The target is a winged helix-turn-helix domain-containing protein from Methanonatronarchaeum. Its site is mostly helical, mixing aromatic and aliphatic side chains with polar and charged ones.

Target sequence: MKKRSEWEIYHDILESLATNGSMKKTSLMHDIHMSWKPFNNHFGYLTKKGFIEQNGDSYKLTENGKELQNYKLTENGKELQKNLRHIKKTLR

Starting antibody Fv: VH: QVQLVQSGAEVKKPGASVKVSCKAFGYTFTLFDIHWVRQAPGQGLEWVGWITPYNGNTNYAQKFQGRVTMTRDTSISTAYMELSRLRSDDTAVYYCARGLEPFFSGFIWGQGTMVTVSS VL: DIQMTQSPSSVSASVGDRVTIACRASESISNYLNWYQQRPGKAPQLLIYAASNLQSGVPSRFSGSGSGTDFTLTINSLQPEDFATYYCQQSSWDTSTFGGGTKLEIK

Here is the predicted structure of the unmutated complex.
């Protein structure tokens, strides 16, 4: 199994909730294919910082969680542009 | 461009309180914690704590528990640090800072606010 | 809390020298280690993040290495503008701790 980076893990959690809406914690853990301990750490961070909130016995993205997801997409676009600029410079 | 602009220098007497502001520019204020760090004259950097602007949650270094209060106003993208029961050894430059990324990363610093506590 | 021990506390060197500054954490911090430069009267400025990543605009003569507990900042060809104090920092999601600083004096 490939190891995911920190930002890939957070992205996967956010994407799963964005796609599936409200989910139980265990369903989310299984949807992103994580074991319990690392999942709890990342989930705890997202909850503590207000990116995820409890909705009954399930969890959903907050408005700030949606903003974080958008931020990560924008940063991926910047990184792609940075890599393309480096490639152009190298091909000269 | 990400920028943190702090309030001006303060002169206080022992026993008073001071409230320093930190206005954020160029990014979504609620996505990043605001940290506070101080530096006494000729001394090193000392972490005071953080606030999460989205929900107002805080974490303070043990040394400052019971004397520091961090707040924010998200409508004007501004964080505040209030230190009470000031002593002469609280004389320092107080910096606010934001992480480079929303997660674990290095700091981007404000310009600092000198707080002088003297009789 | 995690203690950060920085050494040496000061160093004198000449322009063109290679200078190495060490930072040790009291427990493993993976690569969550940053380096700052602070010139007199100025706010600290980020040089290196995540142990080895050079911040934008920082000259390539600066480099960082290490992981776990032992970290190093290296300046390969010291310039007159490198006169400053240097700090390491661990930054976990919950707390942060700075090293005691290293004052670099140019002969």

All structures and binding outcomes here come from computation, and none has been measured. Numbering is sequential along each chain. Binder residues are marked heavy or light; the others belong to the target. Each design is compared with the parent sequence, the best so far.

## Heavy 54

Is heavy Tyr54 to Asp worth making? Probably not; binding is predicted to fall sharply. The tyrosine rests against target Gly50, Thr62 and Asn64. The variant cannot be placed reliably, so the missing ring is only a plausible cause.

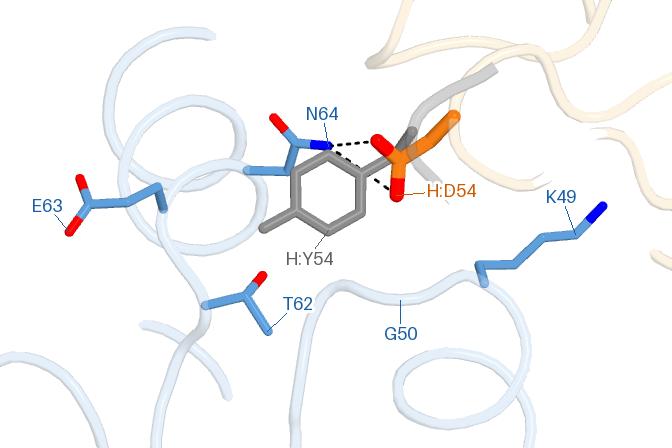
Heavy Tyr54 to Asp, old side chain gray and new orange, with target Gly50, Thr62 and Asn64 in blue. Here and below, any dashes link polar atoms that lie close in one sampled model; a bond that most other predictions lack is treated as absent in the text.

## Light 93

Consider light Trp93 to Arg. Does it raise, lower or preserve binding? It raises predicted binding. Arginine keeps the contact with target Tyr45 and adds hydrogen bonds to Tyr10 and Asn41, apparently outweighing lost heavy-chain packing at Lys48 and Lys49. We carry it forward.

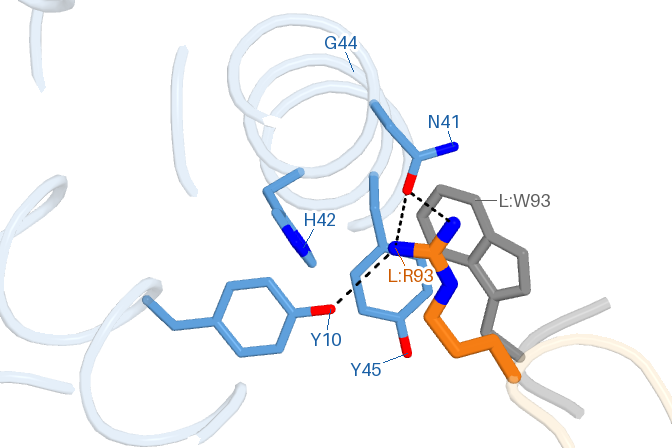
Light Trp93 to Arg beside target Tyr10, Asn41 and Tyr45.

## Heavy 102 and light 30

Would heavy Pro102 to Leu with light Ser30 to Arg improve on the parent sequence? Yes, an improvement is predicted. The pose shifts, and heavy 102 trades target Leu68 and Tyr71 for Tyr10 and Tyr45. Light 30, previously without a steady partner, just grazes Glu6. Neither substitution earns sole credit, and both stay.

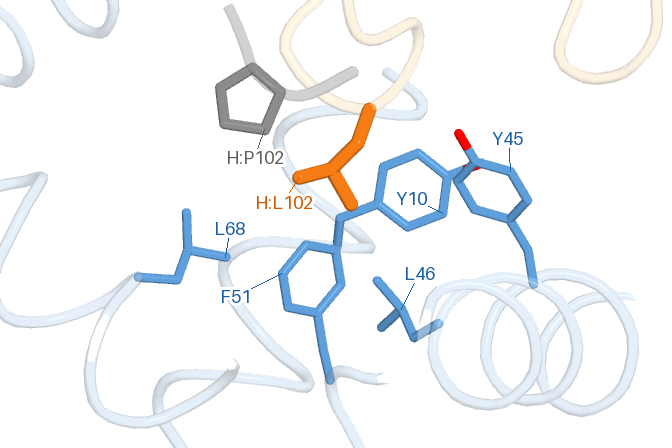
Heavy Pro102 to Leu near target Tyr10 and Tyr45, with the old binder overlaid on the new pose.

## Light 93

Is binding enhanced by light Arg93 to Ile? No, it is predicted to diminish. Isoleucine still meets target Tyr45, but its hydrocarbon side chain cannot hydrogen-bond to Tyr10 or Asn41, which suggests those bonds matter.

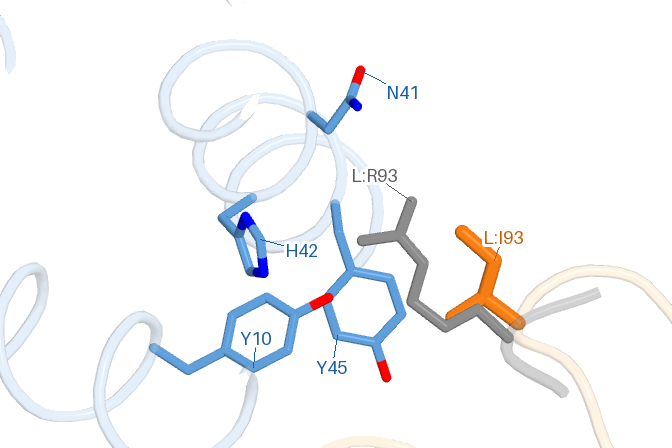
Light Arg93 to Ile with target Tyr10, Asn41 and Tyr45.

## Heavy 31

Would heavy Leu31 to Phe make binding worse or better? Far worse, by prediction. The ring keeps target Glu67, Leu68 and Tyr71 and adds Asn64, but heavy Thr28, Phe32 and Leu100 lose contacts. Its bulk may displace its neighbours.

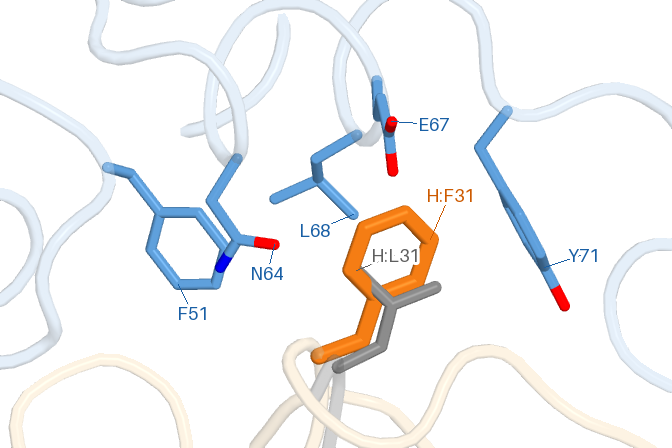
Heavy Leu31 to Phe among target Asn64, Glu67, Leu68 and Tyr71.

## Heavy 101 and 104

How does heavy Glu101 to Asp with heavy Phe104 to Met affect recognition? Modelled recognition suffers. Heavy 101 moves from grazing target Tyr45 to lying against Trp7, while heavy 104 loses Ile87 and only brushes Glu6. The shifted pose also takes heavy Phe103 off Leu68 and Leu80, possibly a costly move.

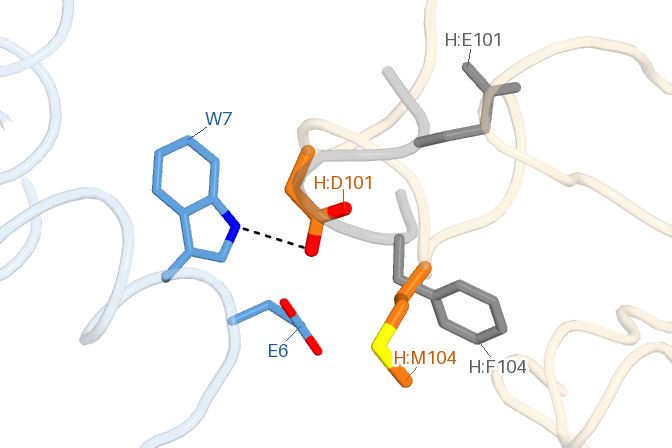
Heavy Glu101 to Asp and heavy Phe104 to Met near target Glu6 and Trp7, with the old binder overlaid on the new pose.

## Heavy 31 and 104

Is heavy Leu31 to Ile with heavy Phe104 to Val worthwhile? Probably not; weaker binding is expected. Isoleucine keeps leucine's partners, but valine loses target Ile87, and light Tyr49 stops packing against Asn83. These losses may explain the result, though neither substitution is isolated.

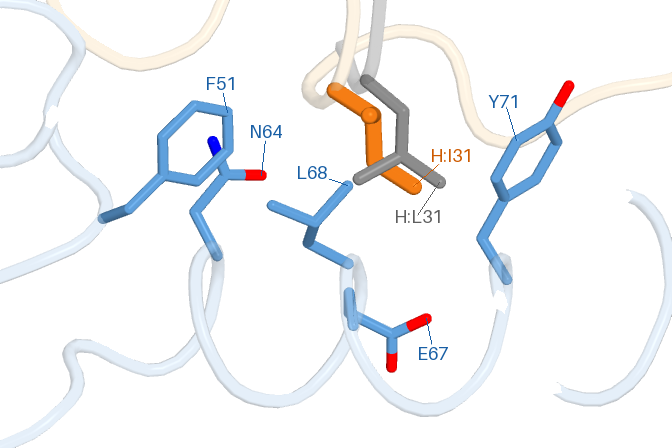
Heavy Leu31 to Ile beside target Glu67, Leu68 and Tyr71.

## Light 93

Take light Arg93 to Asp. Does binding rise, fall or hold? It is predicted to fall. Aspartate loses target Tyr10, Asn41 and Tyr45 altogether. Together with tryptophan and isoleucine, it suggests that this position needs both reach and a hydrogen-bonding tip.

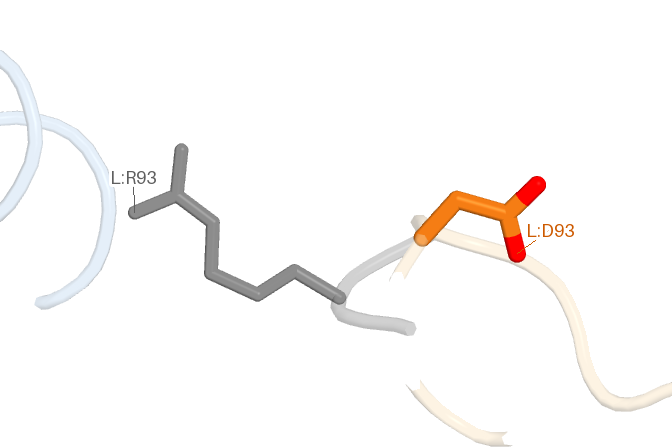
Light Arg93 to Asp, with the old binder overlaid on the new pose and no target residue close enough to draw.

## Heavy 55

Would adopting heavy Asn55 to Glu improve our binder? No, a setback is predicted. Asparagine hydrogen-bonds to the backbone of target Lys48, whereas glutamate merely lies against Gly50, probably because it lacks the amide donor. Heavy Thr52 also loses its bond to Lys49.

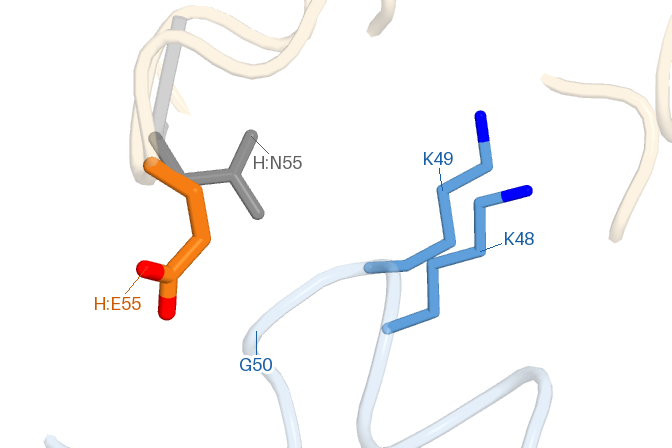
Heavy Asn55 to Glu beside target Lys48, Lys49 and Gly50.

## Light 49

Does light Tyr49 to Arg enhance binding? No, computed binding diminishes. This framework tyrosine hydrogen-bonds to target Asn83 and sits against it and Ile87. Arginine finds no lasting partner and the pose shifts, suggesting that the ring helps position the antibody.

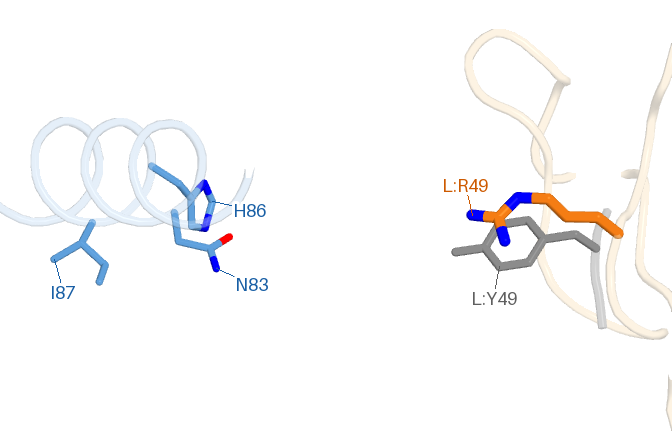
Light Tyr49 to Arg near target Asn83, His86 and Ile87.

## Heavy 104

Suppose we change heavy Phe104 to Pro: is binding worse or better? Better, the prediction says. Phenylalanine contacts only target Ile87; proline also reaches Trp7, Asn83 and Leu84, and its backbone hydrogen-bonds to Asn83. Heavy Leu102 gains a backbone bond to His11. Proline's rigid ring may seat the loop more closely, and it joins the parent sequence.

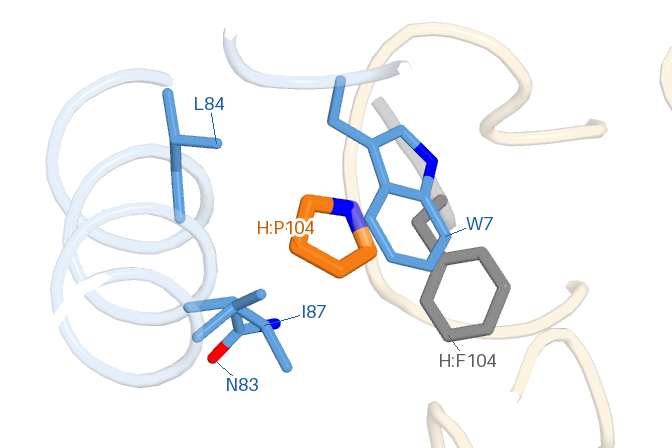
Heavy Phe104 to Pro among target Trp7, Asn83, Leu84 and Ile87.

## Heavy 102

What does heavy Leu102 to Trp do to recognition? Predicted recognition suffers greatly. Tryptophan adds target Trp7 and Tyr45 to Tyr10 and Phe51, but the backbone bond to His11 disappears, as does that from heavy Pro104 to Asn83. The large ring probably unseats the loop.

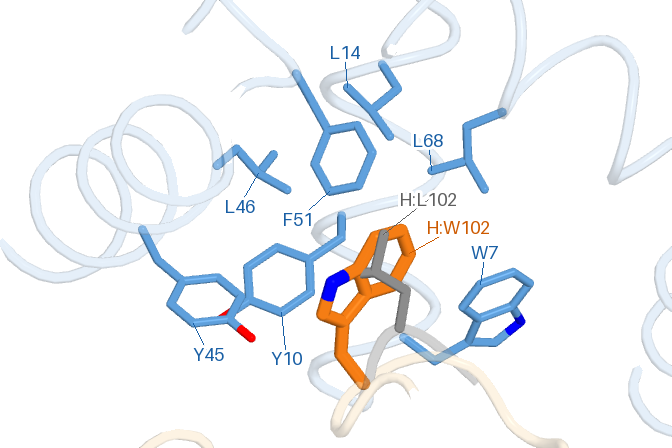
Heavy Leu102 to Trp among target Trp7, Tyr10, Tyr45 and Phe51.

## Heavy 102 and light 32

Is heavy Leu102 to Val with light Tyr32 to Trp worth trying? Probably not; binding is predicted to drop. The shorter valine keeps target Tyr10 but loses Phe51 and the His11 bond. Tryptophan still covers Glu6 and Trp7, without tyrosine's hydrogen bonds to Glu6. Either substitution could be responsible.

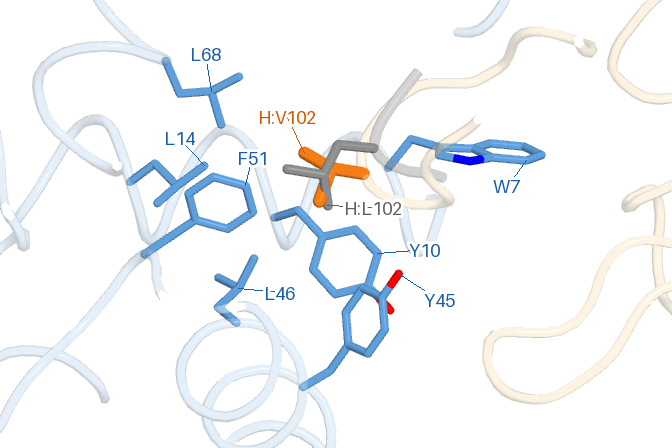
Heavy Leu102 to Val near target Tyr10 and Phe51.

## Heavy 33 and 55

Consider heavy Asp33 to Leu with heavy Asn55 to Trp. Is binding raised, lowered or preserved? Lowered, as modelled. Leucine touches target Lys49 but cannot keep the salt bridge. Tryptophan bonds to the backbone of Thr47 instead of Lys48 and meets Gly50 and Thr62. The added packing seemingly fails to repay the lost polar contacts.

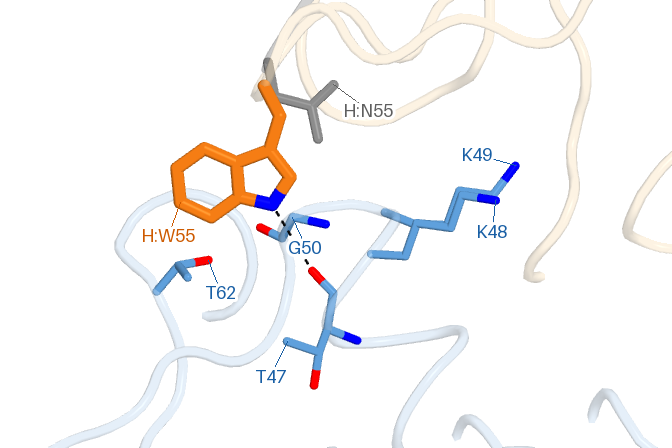
Heavy Asn55 to Trp near target Thr47, Lys48, Gly50 and Thr62.

## Heavy 101 and 103

Would heavy Glu101 to Ile with heavy Phe103 to Gly beat the parent sequence? No, a large setback is predicted. Heavy 101 exchanges its backbone bond to target Trp7 for one to Tyr45, also contacting Lys49 and Phe51. Glycine gives up phenylalanine's hold on His11, Leu68 and Leu80. That probably leaves a gap, though the two effects cannot be separated.

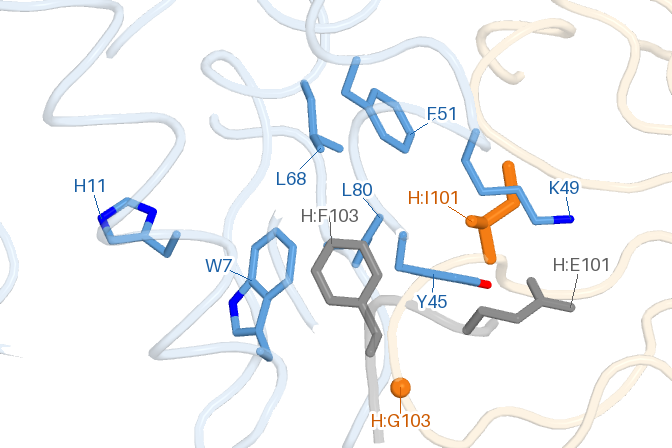
Heavy Glu101 to Ile and heavy Phe103 to Gly with target Trp7, His11, Tyr45, Leu68 and Leu80.

## Heavy 30 and light 49

Is binding enhanced by heavy Thr30 to Glu with light Tyr49 to Arg? No, it is predicted to diminish sharply. The original residues hydrogen-bond to target Asn64 and Asn83, respectively. The light substitution alone costs less, hinting that glutamate adds harm, but no dependable structure shows how.

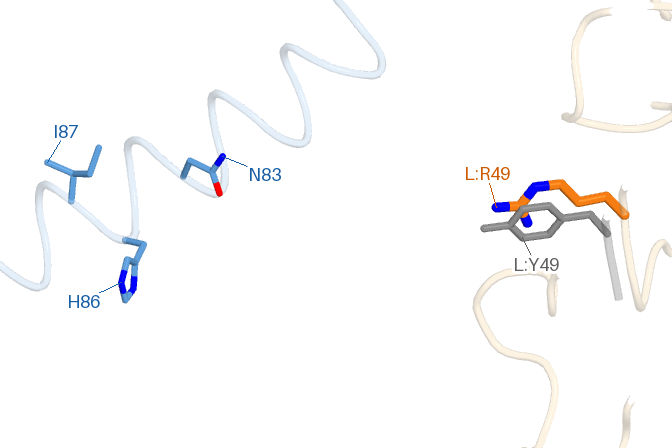
Light Tyr49 to Arg with target Asn83, His86 and Ile87.

## Heavy 28

Would heavy Thr28 to Val leave binding worse or better? Neither; little change is expected. Both similarly shaped side chains rest against target Glu67, so the hydroxyl appears dispensable. The parent sequence keeps threonine.

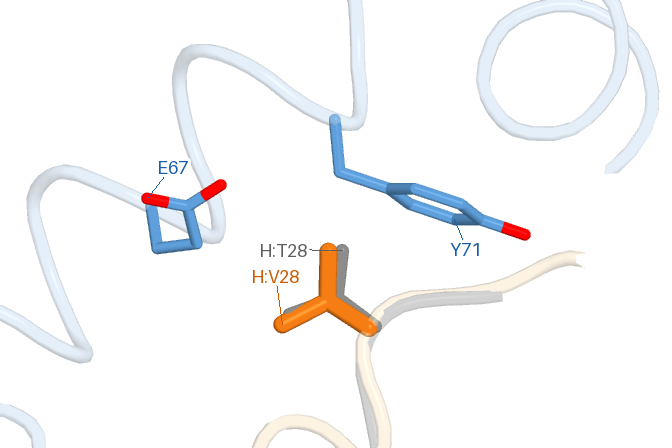
Heavy Thr28 to Val beside target Glu67 and Tyr71.

## Light 30 and 49

How does recognition respond to light Arg30 to Tyr with light Tyr49 to Asn? It suffers badly in the prediction. The salt bridge to target Glu6 and the hydrogen bond to Asn83 vanish, and neither replacement finds a steady partner. The pose shifts, perhaps because both anchors go together.

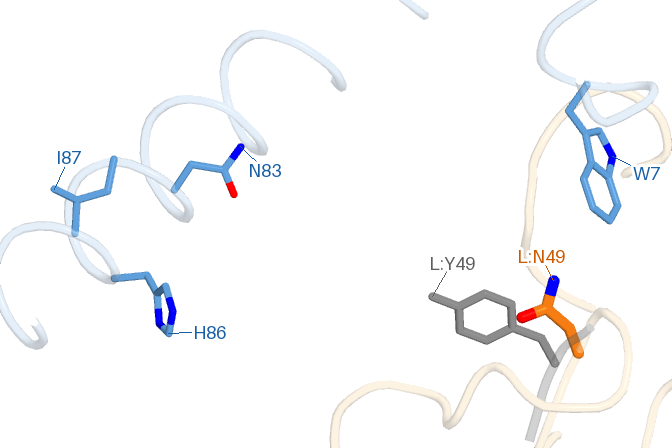
Light Tyr49 to Asn near target Trp7, Asn83, His86 and Ile87.

## What the target wants

The best design combines light Ser30 to Arg, light Trp93 to Arg, heavy Pro102 to Leu and heavy Phe104 to Pro. It is predicted to bind far better than the start, with a confidently modelled interface.

Final sequence: VH: QVQLVQSGAEVKKPGASVKVSCKAFGYTFTLFDIHWVRQAPGQGLEWVGWITPYNGNTNYAQKFQGRVTMTRDTSISTAYMELSRLRSDDTAVYYCARGLELFPSGFIWGQGTMVTVSS VL: DIQMTQSPSSVSASVGDRVTIACRASESIRNYLNWYQQRPGKAPQLLIYAASNLQSGVPSRFSGSGSGTDFTLTINSLQPEDFATYYCQQSSRDTSTFGGGTKLEIK

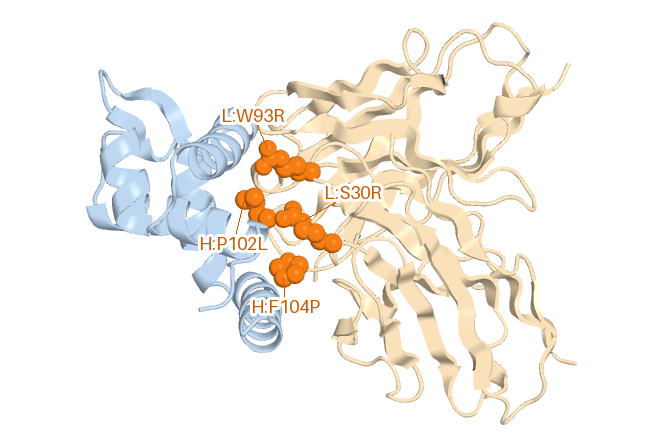
The final complex, target pale blue and binder pale orange, with side chains changed from the start as orange spheres.

The predictions favor a closely fitting hydrophobic loop: heavy Leu102 against target Tyr10 and Phe51, heavy Phe103 against His11, Leu68 and Leu80, and heavy Pro104 against Trp7, Asn83, Leu84 and Ile87. Nearby, heavy Leu31 suits the surface around Leu68 and Tyr71.

Around this core they favor specific polar partners. Light Arg93 reaches target Tyr10 and Asn41, light Tyr49 bonds to Asn83, and heavy Asn55 bonds to the Lys48 backbone. Paired substitutions give less direct support to heavy Asp33 at Lys49, heavy Thr30 at Asn64, and light Arg30 and Tyr32 at Glu6.

They disfavor large rings at heavy 31 and 102, acids at heavy 54 and 55, and replacements that surrender these polar contacts. On this target, a side chain that touches more residues can still lower predicted binding when its neighbours lose their hold.